Mutating a helical minibinder against FlgB

A methionine, its flexible nonpolar side chain set between an aspartate and a glutamate on one helical face, distinguished this site on FlgB, a bacterial flagellar rod protein. A three-helix minibinder of 93 residues lay across that helix and a second one. All structures and outcomes here were computed rather than measured, so every effect on binding should be read as a prediction.

Target sequence: MDFGLVNPAVRIALDGLMMRQEAIANNVANLSTPNYTATNIEFEGALSAALDMPGSGSATTQSFVSVIASEAPRTQDGNNVSLEEQTLLGTETNLRLELALRAAEGRFTAMKNVLGGS

Starting binder: SFIKSAANAIIAKAKIQSLLKKLENGDDDDKKEIKKEIFKIVLAQFKFGRALLQALIKFLKDNGDDDELLEIAERYEKRMKKQIEKIEKKLKQ

The two are predicted to dock like this:
Amino acid sequence: MDFGLVNPAVRIALDGLMMRQEAIANNVANLSTPNYTATNIEFEGALSAALDMPGSGSATTQSFVSVIASEAPRTQDGNNVSLEEQTLLGTETNLRLELALRAAEGRFTAMKNVLGGS
Amino acid sequence: SFIKSAANAIIAKAKIQSLLKKLENGDDDDKKEIKKEIFKIVLAQFKFGRALLQALIKFLKDNGDDDELLEIAERYEKRMKKQIEKIEKKLKQ
Repeated sequence: MDFGLVNPAVRIALDGLMMRQEAIANNVANLSTPNYTATNIEFEGALSAALDMPGSGSATTQSFVSVIASEAPRTQDGNNVSLEEQTLLGTETNLRLELALRAAEGRFTAMKNVLGGS
Repeated sequence: SFIKSAANAIIAKAKIQSLLKKLENGDDDDKKEIKKEIFKIVLAQFKFGRALLQALIKFLKDNGDDDELLEIAERYEKRMKKQIEKIEKKLKQ
């Protein structure tokens, strides 16, 4: 029997959150890079919409992800990384990632409890 | 515990906002120290995010057969390690 540890929506959320986390780290690493444009990852709206209309069995994380150029104001160097914005987004991303991890763990634990035959 | 993680996130947010306000008002010597404090908070945030990936990897190895998610998580954990190292280098400069 093949136990699916993580449902497709949770897997896509984990991947999208990990992608966003990496994008934030890249933005912060380039805080002092002239002419750098910060990029943000958006996926939850498209994922939520797709969950309301389940018709695709082969949807991937790329189907839901948009890479968006930040419109934050630019400094004199042409750089638009906002450290405040990026750290706040990073904090939220970590919390959502922890929730998604707990959801994945909870589904597995619940399945084991049902199948454990107590 | 998630409640502890949420509380720590609220505290980190408040600290960063306070430090950014001080940076706006501080002299040059204070600004260097304030920037260092902000980068320490940011670095801790990324290290926590990496630790979450490591927990997911361990969970998948111990309990699951989702090889695709495991490969994805391991790839991002390695990339995050490299980004943390870049940020650590900037903090020392």

The binder's third helix followed the target stretch bearing that methionine, Met18, along with Arg11, Asp15 and Glu22. Its first helix ran along target residues Glu84 to Leu99, and its second touched both stretches. Each round introduced several mutations into the parent, meaning the best design so far, and was compared with it. Below, residues belong to the binder unless identified as the target's.

Round 1 combined Gln17Met, Asp66Ser and Met80Val, and predicted affinity decreased. Asp66, in a loop, had formed a salt bridge with target Arg11 that serine could not replace. In the third helix, Met80 had rested against target Gln21 and Ala25, whereas valine reached only the former. Position 17 had little contact to lose. The missing charge pair was a plausible cause, though it was not tested alone.

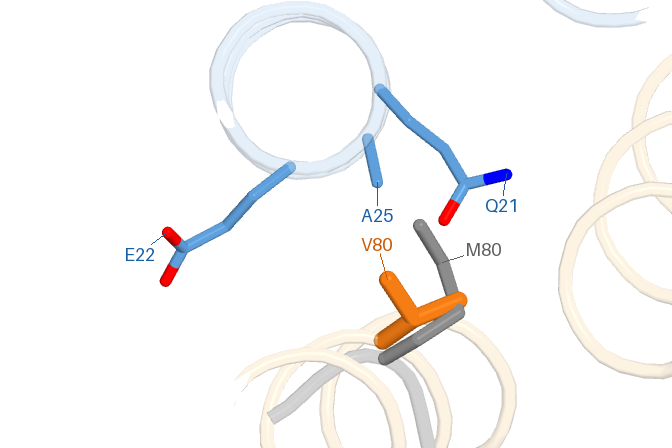
Met80Val beside target Gln21, Glu22 and Ala25, with the old side chain in gray, the new one in orange and target residues in blue. In every panel, a dashed line is a polar contact in that particular model; the description keeps to bonds found in a majority of the models.

Phe59Asp and Leu69Val, in round 2, were predicted to be severely damaging. In the parent, Phe59 of the second helix lay against target Leu5, Glu105 and Phe108, and Leu69 of the third against target Arg11. The variant could not be placed reliably on the target, leaving its contacts unknown. A carboxylate would probably be ill suited to a patch of two hydrophobic side chains and a glutamate.

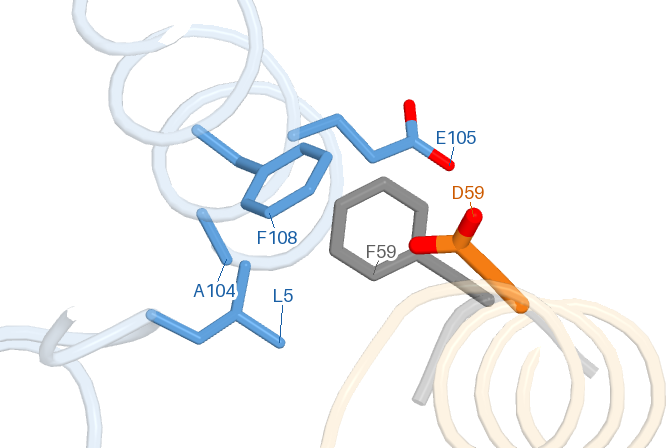
Phe59Asp, overlaid on the parent's pose, with target Leu5, Ala104, Glu105 and Phe108.

Round 3 introduced Ala9Leu, Phe59Met and Tyr76Asp, which together were expected to hurt considerably. Leu9, in the first helix, added target Thr91 to an existing contact with target Leu95, while Met59 exchanged target Leu5 for Ala104. In the third helix, Tyr76 had covered target Met18, Met19 and Glu22. Aspartate kept only the first of these contacts and brought its charge near the glutamate, suggesting both lost nonpolar coverage and repulsion.

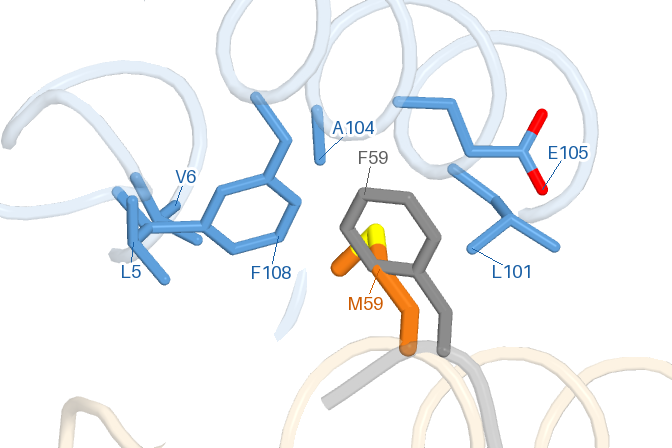
Phe59Met among target Leu5, Val6, Leu101, Ala104, Glu105 and Phe108.

With Leu52Lys and Leu60Trp in round 4, predicted affinity decreased sharply. Leu52, in the second helix, had nestled against target Asn94, Leu97 and Glu98. Lysine paired with target Glu98 but also approached the positive charge of target Arg102. Trp60 reached target Ala104 and Phe108 from a position that had made no stable contact. The binder shifted, and Val42 and Phe46 both left target Val28, so the new contacts may have come at the expense of the existing fit.

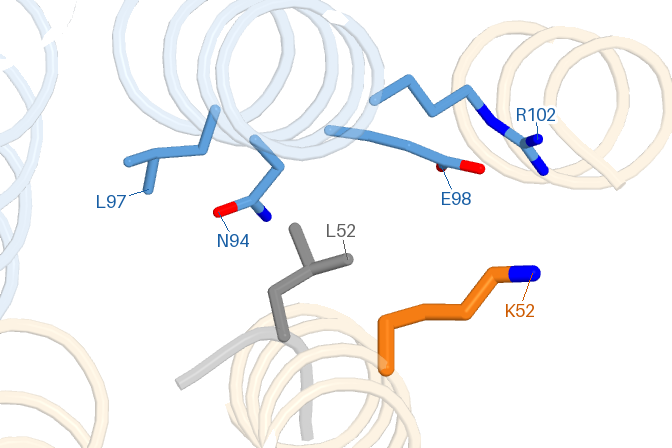
Leu52Lys near target Asn94, Leu97, Glu98 and Arg102.

The round 5 mutations, Leu52Ile, Leu53Asn and Leu69Glu, were expected to hurt. Ile52 retained all three of leucine's partners. Asn53, however, only grazed target Met18, which Leu53 had pressed against, and Glu69 gave up contact with target Arg11 while sitting near the like charge of target Asp15. The two polar replacements therefore seemed likelier causes than the conservative one.

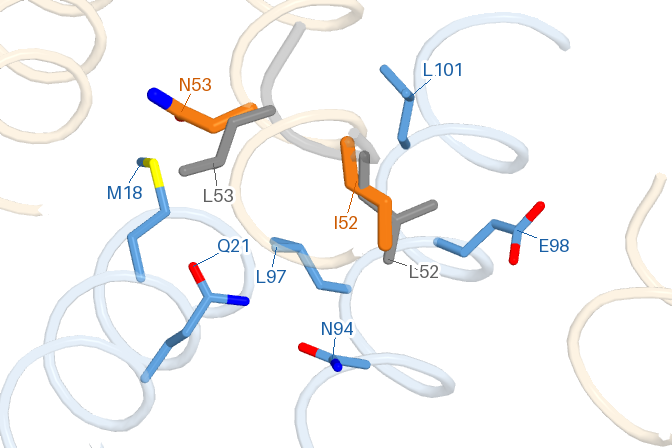
Leu52Ile and Leu53Asn with target Met18, Gln21, Asn94, Leu97, Glu98 and Leu101.

Round 6 paired Phe39Tyr with Ala73Asp and was predicted to be highly damaging. Phe39, in the second helix, had contacted target Leu31, and Ala73, in the third, had sat just within reach of target Met18. No dependable model of the complex emerged. Both mutations put polar groups near hydrophobic target residues, where the cost of shedding water might have gone unrepaid.

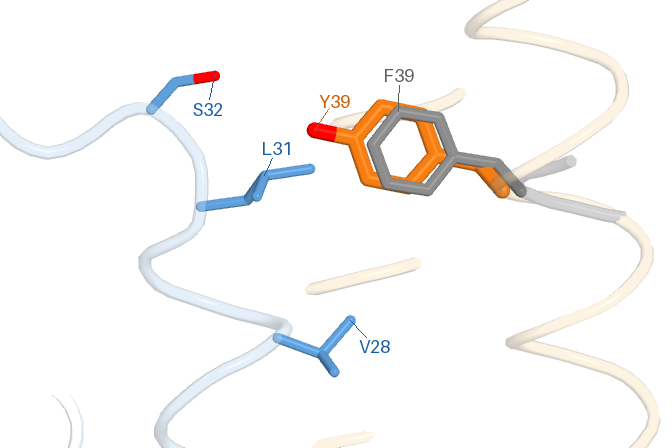
Phe39Tyr next to target Val28, Leu31 and Ser32.

Leu52Glu and Tyr76Trp followed in round 7 and were predicted to be tolerated, with no clear gain. Trp76 preserved the contacts with target Met18, Met19 and Glu22 and added a hydrogen bond to target Asp15. Glu52 touched target Leu101 but lay close to the negative charge of target Glu98. The binder also shifted, taking Phe46 off target Ile24 and Val28. A favorable ring may have offset an unfavorable charge, although the two effects could not be separated. Neither mutation was kept.

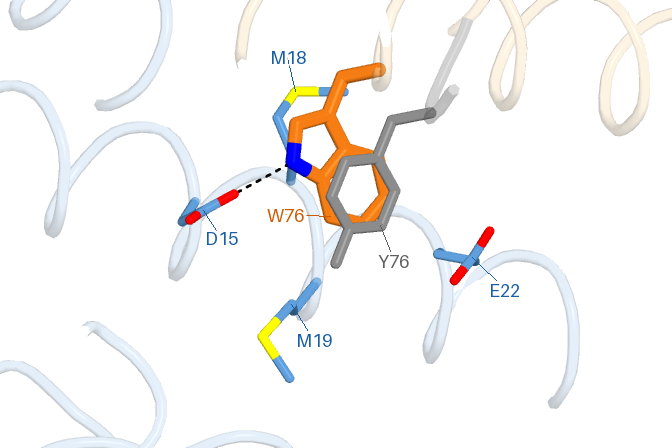
Tyr76Trp alongside target Asp15, Met18, Met19 and Glu22.

In round 8, Phe39Ala and Gly64Ser brought a large decrease in predicted affinity. Alanine could not reach target Leu31 as the ring had done. Elsewhere, Phe46 lost target Val28, and Tyr76 lost target Met19 and Glu22. Position 64 made no lasting contact in either form, but loop glycines often adopt backbone angles that are difficult for other residues. Either a lost hydrophobic anchor or a strained loop could have been responsible.

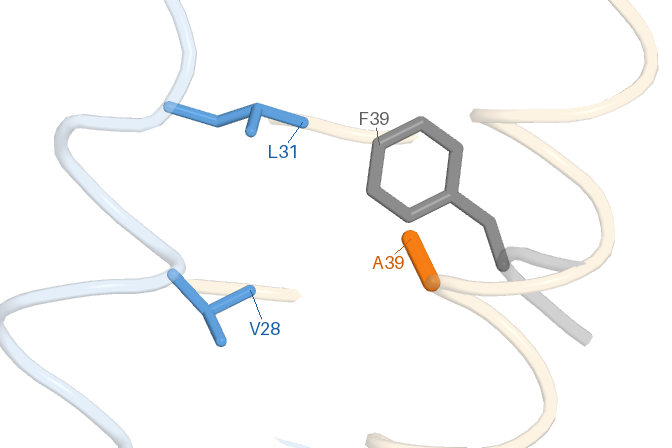
Phe39Ala with target Val28 and Leu31.

Round 9 applied Ile38Leu and Ile72Lys to what was still the starting design, and predicted affinity increased. Leu38, in the second helix, contacted target Leu83 just as isoleucine had. In the third helix, Lys72 kept isoleucine's contact with target Asp15 and added a salt bridge to it. Lysine plausibly suited this spot because its hydrocarbon stem could pack while its amine met the carboxylate. Ile16 and Gln45 also gained packing against target Leu88 and Thr91, respectively. Both mutations passed into the new parent.

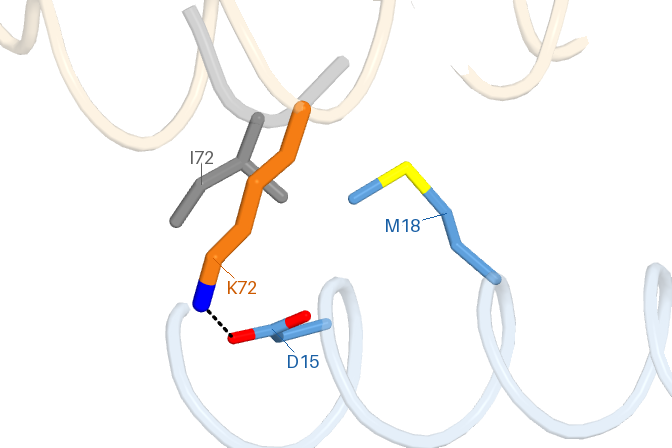
Ile72Lys beside target Asp15 and Met18.

Leu38Ser, Leu52Gln and Arg79Asn made up round 10, a set predicted to be damaging. Ser38 still touched target Leu83, though with less nonpolar surface to offer. Gln52 kept leucine's partners and hydrogen-bonded to the backbone of target Asn94. The clearest loss was in the third helix, where Arg79 had formed a salt bridge with target Glu22 and the shorter, neutral asparagine scarcely reached it.

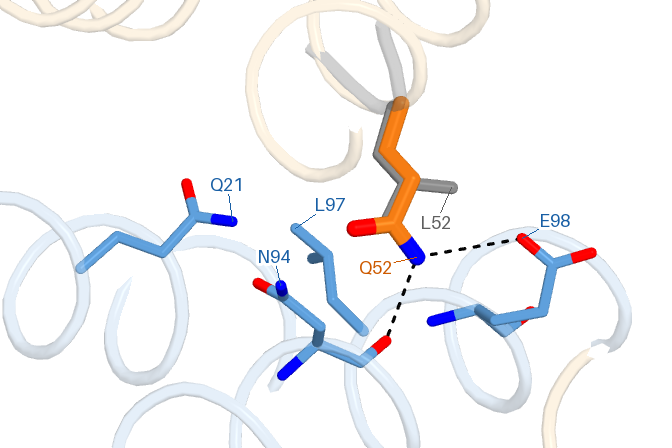
Leu52Gln among target Gln21, Asn94, Leu97 and Glu98.

Round 11 tested Gln45Asn with Leu69Phe, leaving predicted affinity essentially unchanged. Asn45, in the second helix, preserved the hydrogen bonds to target Thr87, Thr91 and Asn94 but gave up glutamine's packing against the two threonines. Phe69 extended beyond target Arg11 to target Leu14, Asp15 and Met18, while Glu68 lost its salt bridge to that arginine. Gains and losses may have balanced, and the parent was retained.

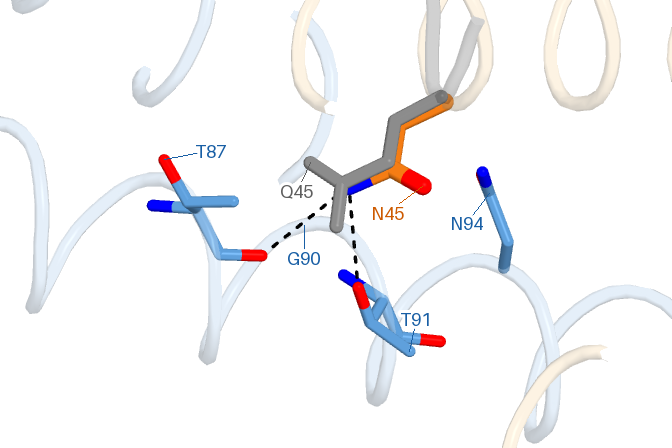
Gln45Asn near target Thr87, Gly90, Thr91 and Asn94.

For round 12, Leu53Ala and Lys72Tyr were expected to hurt. Ala53 fell short of target Met18 and Gln21, both of which leucine had contacted. Tyr72 settled against target Met18 and Met19 in place of the salt bridge to target Asp15, and Gly49 lost its backbone hydrogen bond to target Gln21. The added ring apparently did not compensate for the missing leucine and charge pair.

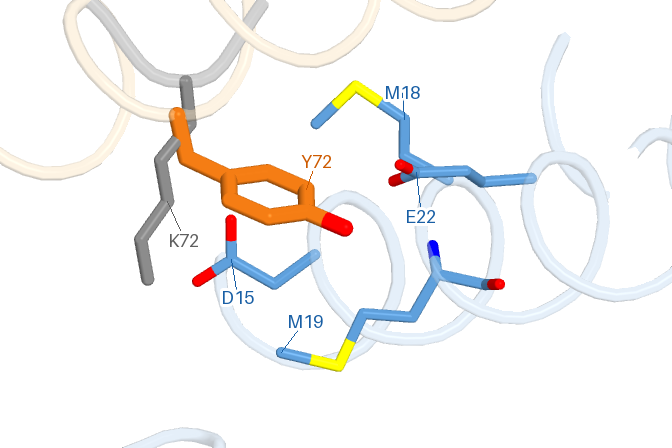
Lys72Tyr with target Asp15, Met18, Met19 and Glu22.

Round 13 comprised Phe2Asp, Lys72Ile and Met80Ile, and predicted affinity decreased steeply. At the start of the first helix, Phe2 had spread over target Leu95, Glu98 and Leu99. Aspartate abandoned that packing, pairing with target Arg102 but approaching the like charge of target Glu98. The reversion at position 72 removed the salt bridge to target Asp15, and Ile80 traded target Ala25 for Glu22. As in round 4, a charged side chain that met one of target Glu98 and Arg102 also encountered the other.

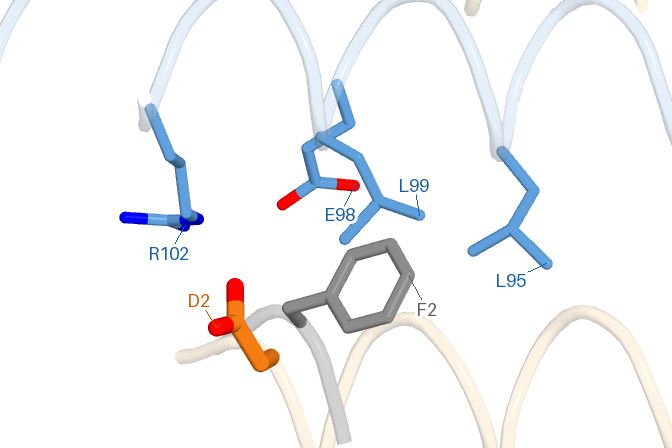
Phe2Asp next to target Leu95, Glu98, Leu99 and Arg102.

Ile16Leu and Lys90Arg, in round 14, were expected to neither help nor hurt. Leu16, in the first helix, kept target Thr87 and Leu88 and added target Glu84. Lys90 had only brushed target Ser32, and arginine found no stable partner. Gln45 lost its hydrogen bond to the backbone of target Thr87 but gained contact with target Gly90. These conservative mutations were not carried forward.

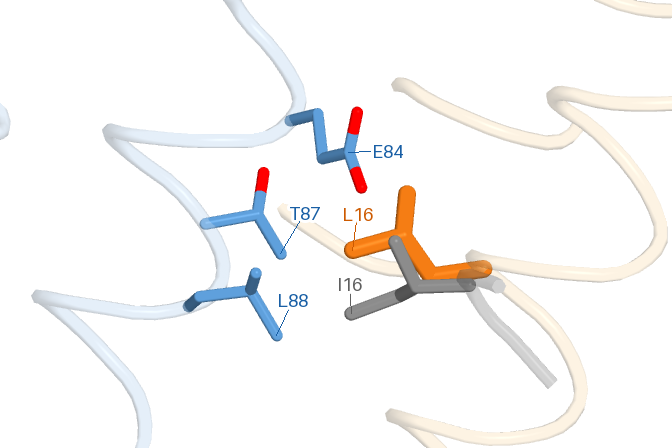
Ile16Leu alongside target Glu84, Thr87 and Leu88.

Round 15 brought together Ser1Asn, Arg50Pro and Phe59Trp, which were predicted to be very damaging. Ser1 and Arg50 had made only glancing contacts, while Phe59 in this parent lay against target Ala104, Glu105 and Phe108. The variant had no trustworthy placement from which to read new contacts. Proline, which lacks a backbone amide hydrogen, may have disrupted the second helix, though crowding by tryptophan could not be excluded.

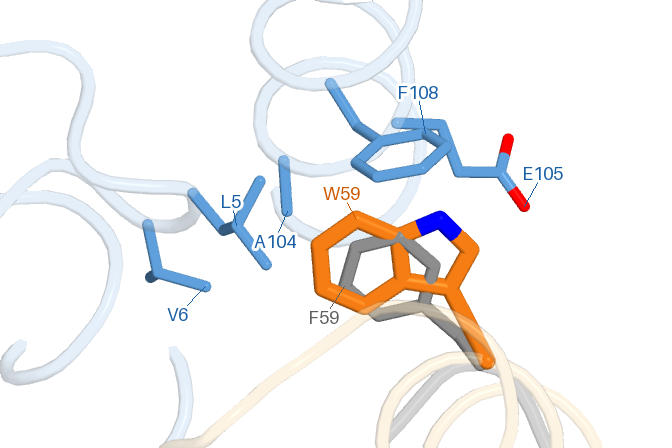
Phe59Trp among target Leu5, Val6, Ala104, Glu105 and Phe108.

In round 16, Gln45Tyr and Gly49Leu were expected to hurt greatly. Gln45 had hydrogen-bonded to target Thr87, Thr91 and Asn94, and one turn away the backbone of Gly49 had bonded to target Gln21. The mutant complex could not be modeled with confidence. Because the second helix ran so close to the target here, there was probably too little room for one or both larger side chains.

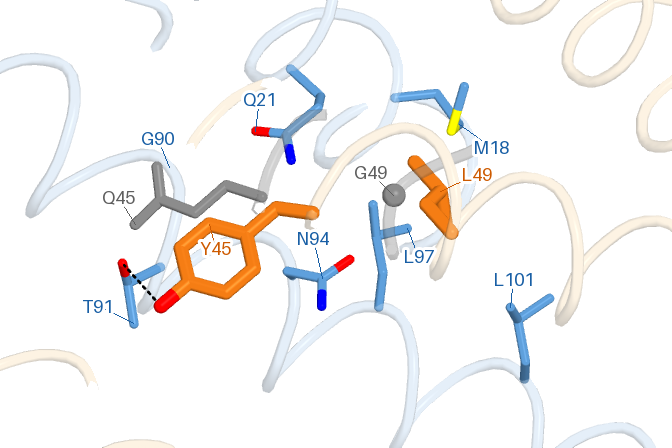
Gln45Tyr and Gly49Leu with target Met18, Gln21, Gly90, Thr91, Asn94, Leu97 and Leu101.

Round 17 combined Gln45Asn, Tyr76Phe and Gln83Ala, and was predicted to be advantageous. Asn45 kept all three hydrogen bonds, and Phe76 covered target Met18, Met19 and Glu22 as tyrosine had. Ala83, in the third helix, gave up a hydrogen bond to target Asn26 and most contact with target Ala25. Leu38, Ile41 and Phe59 gained target Glu84, Thr87 and Val6, respectively, but the first two gains had also appeared in round 11 without net benefit. Removing polar groups at positions 76 and 83 may have eased their burial, although the contacts did not settle the cause. All three mutations were kept.

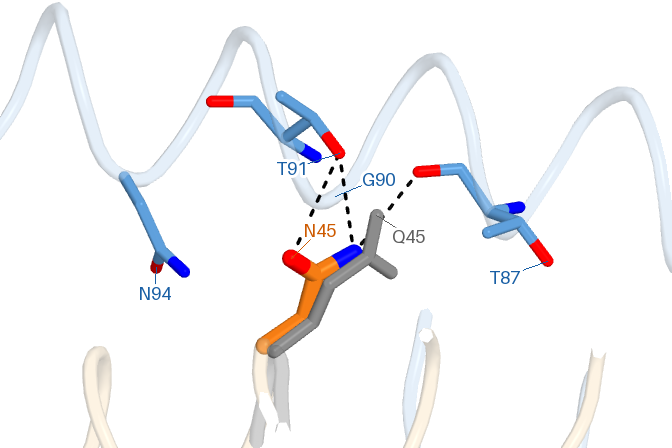
Gln45Asn beside target Thr87, Gly90, Thr91 and Asn94.

The round 17 design was the best overall, with a predicted affinity far above that of the starting binder. It carried Ile38Leu, Gln45Asn, Ile72Lys, Tyr76Phe and Gln83Ala, and its interface was modeled with confidence.

Final binder: SFIKSAANAIIAKAKIQSLLKKLENGDDDDKKEIKKELFKIVLANFKFGRALLQALIKFLKDNGDDDELLEKAERFEKRMKKAIEKIEKKLKQ

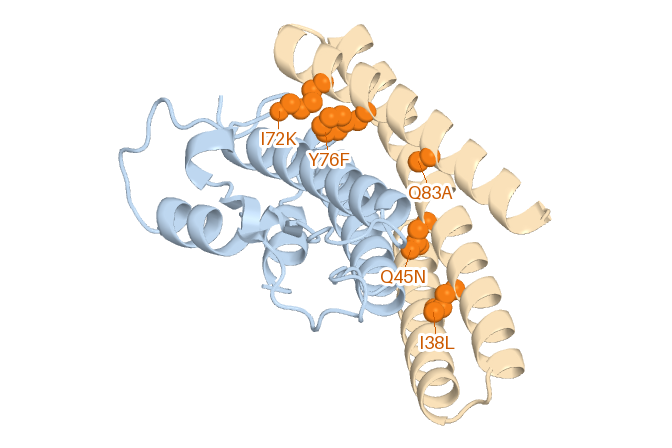
The whole final complex, with the target in pale blue, the binder in pale orange and side chains that differ from the start as orange spheres.

Because mutations always came in groups, preferences at single positions remained inferences. The predictions favored a long hydrophobic face: Phe2 on target Leu95 and Leu99, Phe39 on target Leu31, Val42 and Phe46 around target Val28, Leu52 on target Leu97, and Phe59 near target Leu5 and Ala104. Target Met18 was best served by leucine at position 53 and an aromatic ring at 76. Along the charged edge, the favored arrangement set Asp66 and Glu68 against target Arg11, Lys72 against target Asp15, and Arg79 against target Glu22. At the center it placed an amide at position 45, bonded to target Thr87 and Thr91, with glycine at 49.

The predictions disfavored designs that added bulk at positions 45 and 49, put proline in the second helix, replaced the phenylalanines at 2, 39 or 59, or removed the charges at 66, 72 or 79. They likewise weighed against acidic residues at 69, 73 or 76, where the binder faced the target's methionine and its two acidic neighbors.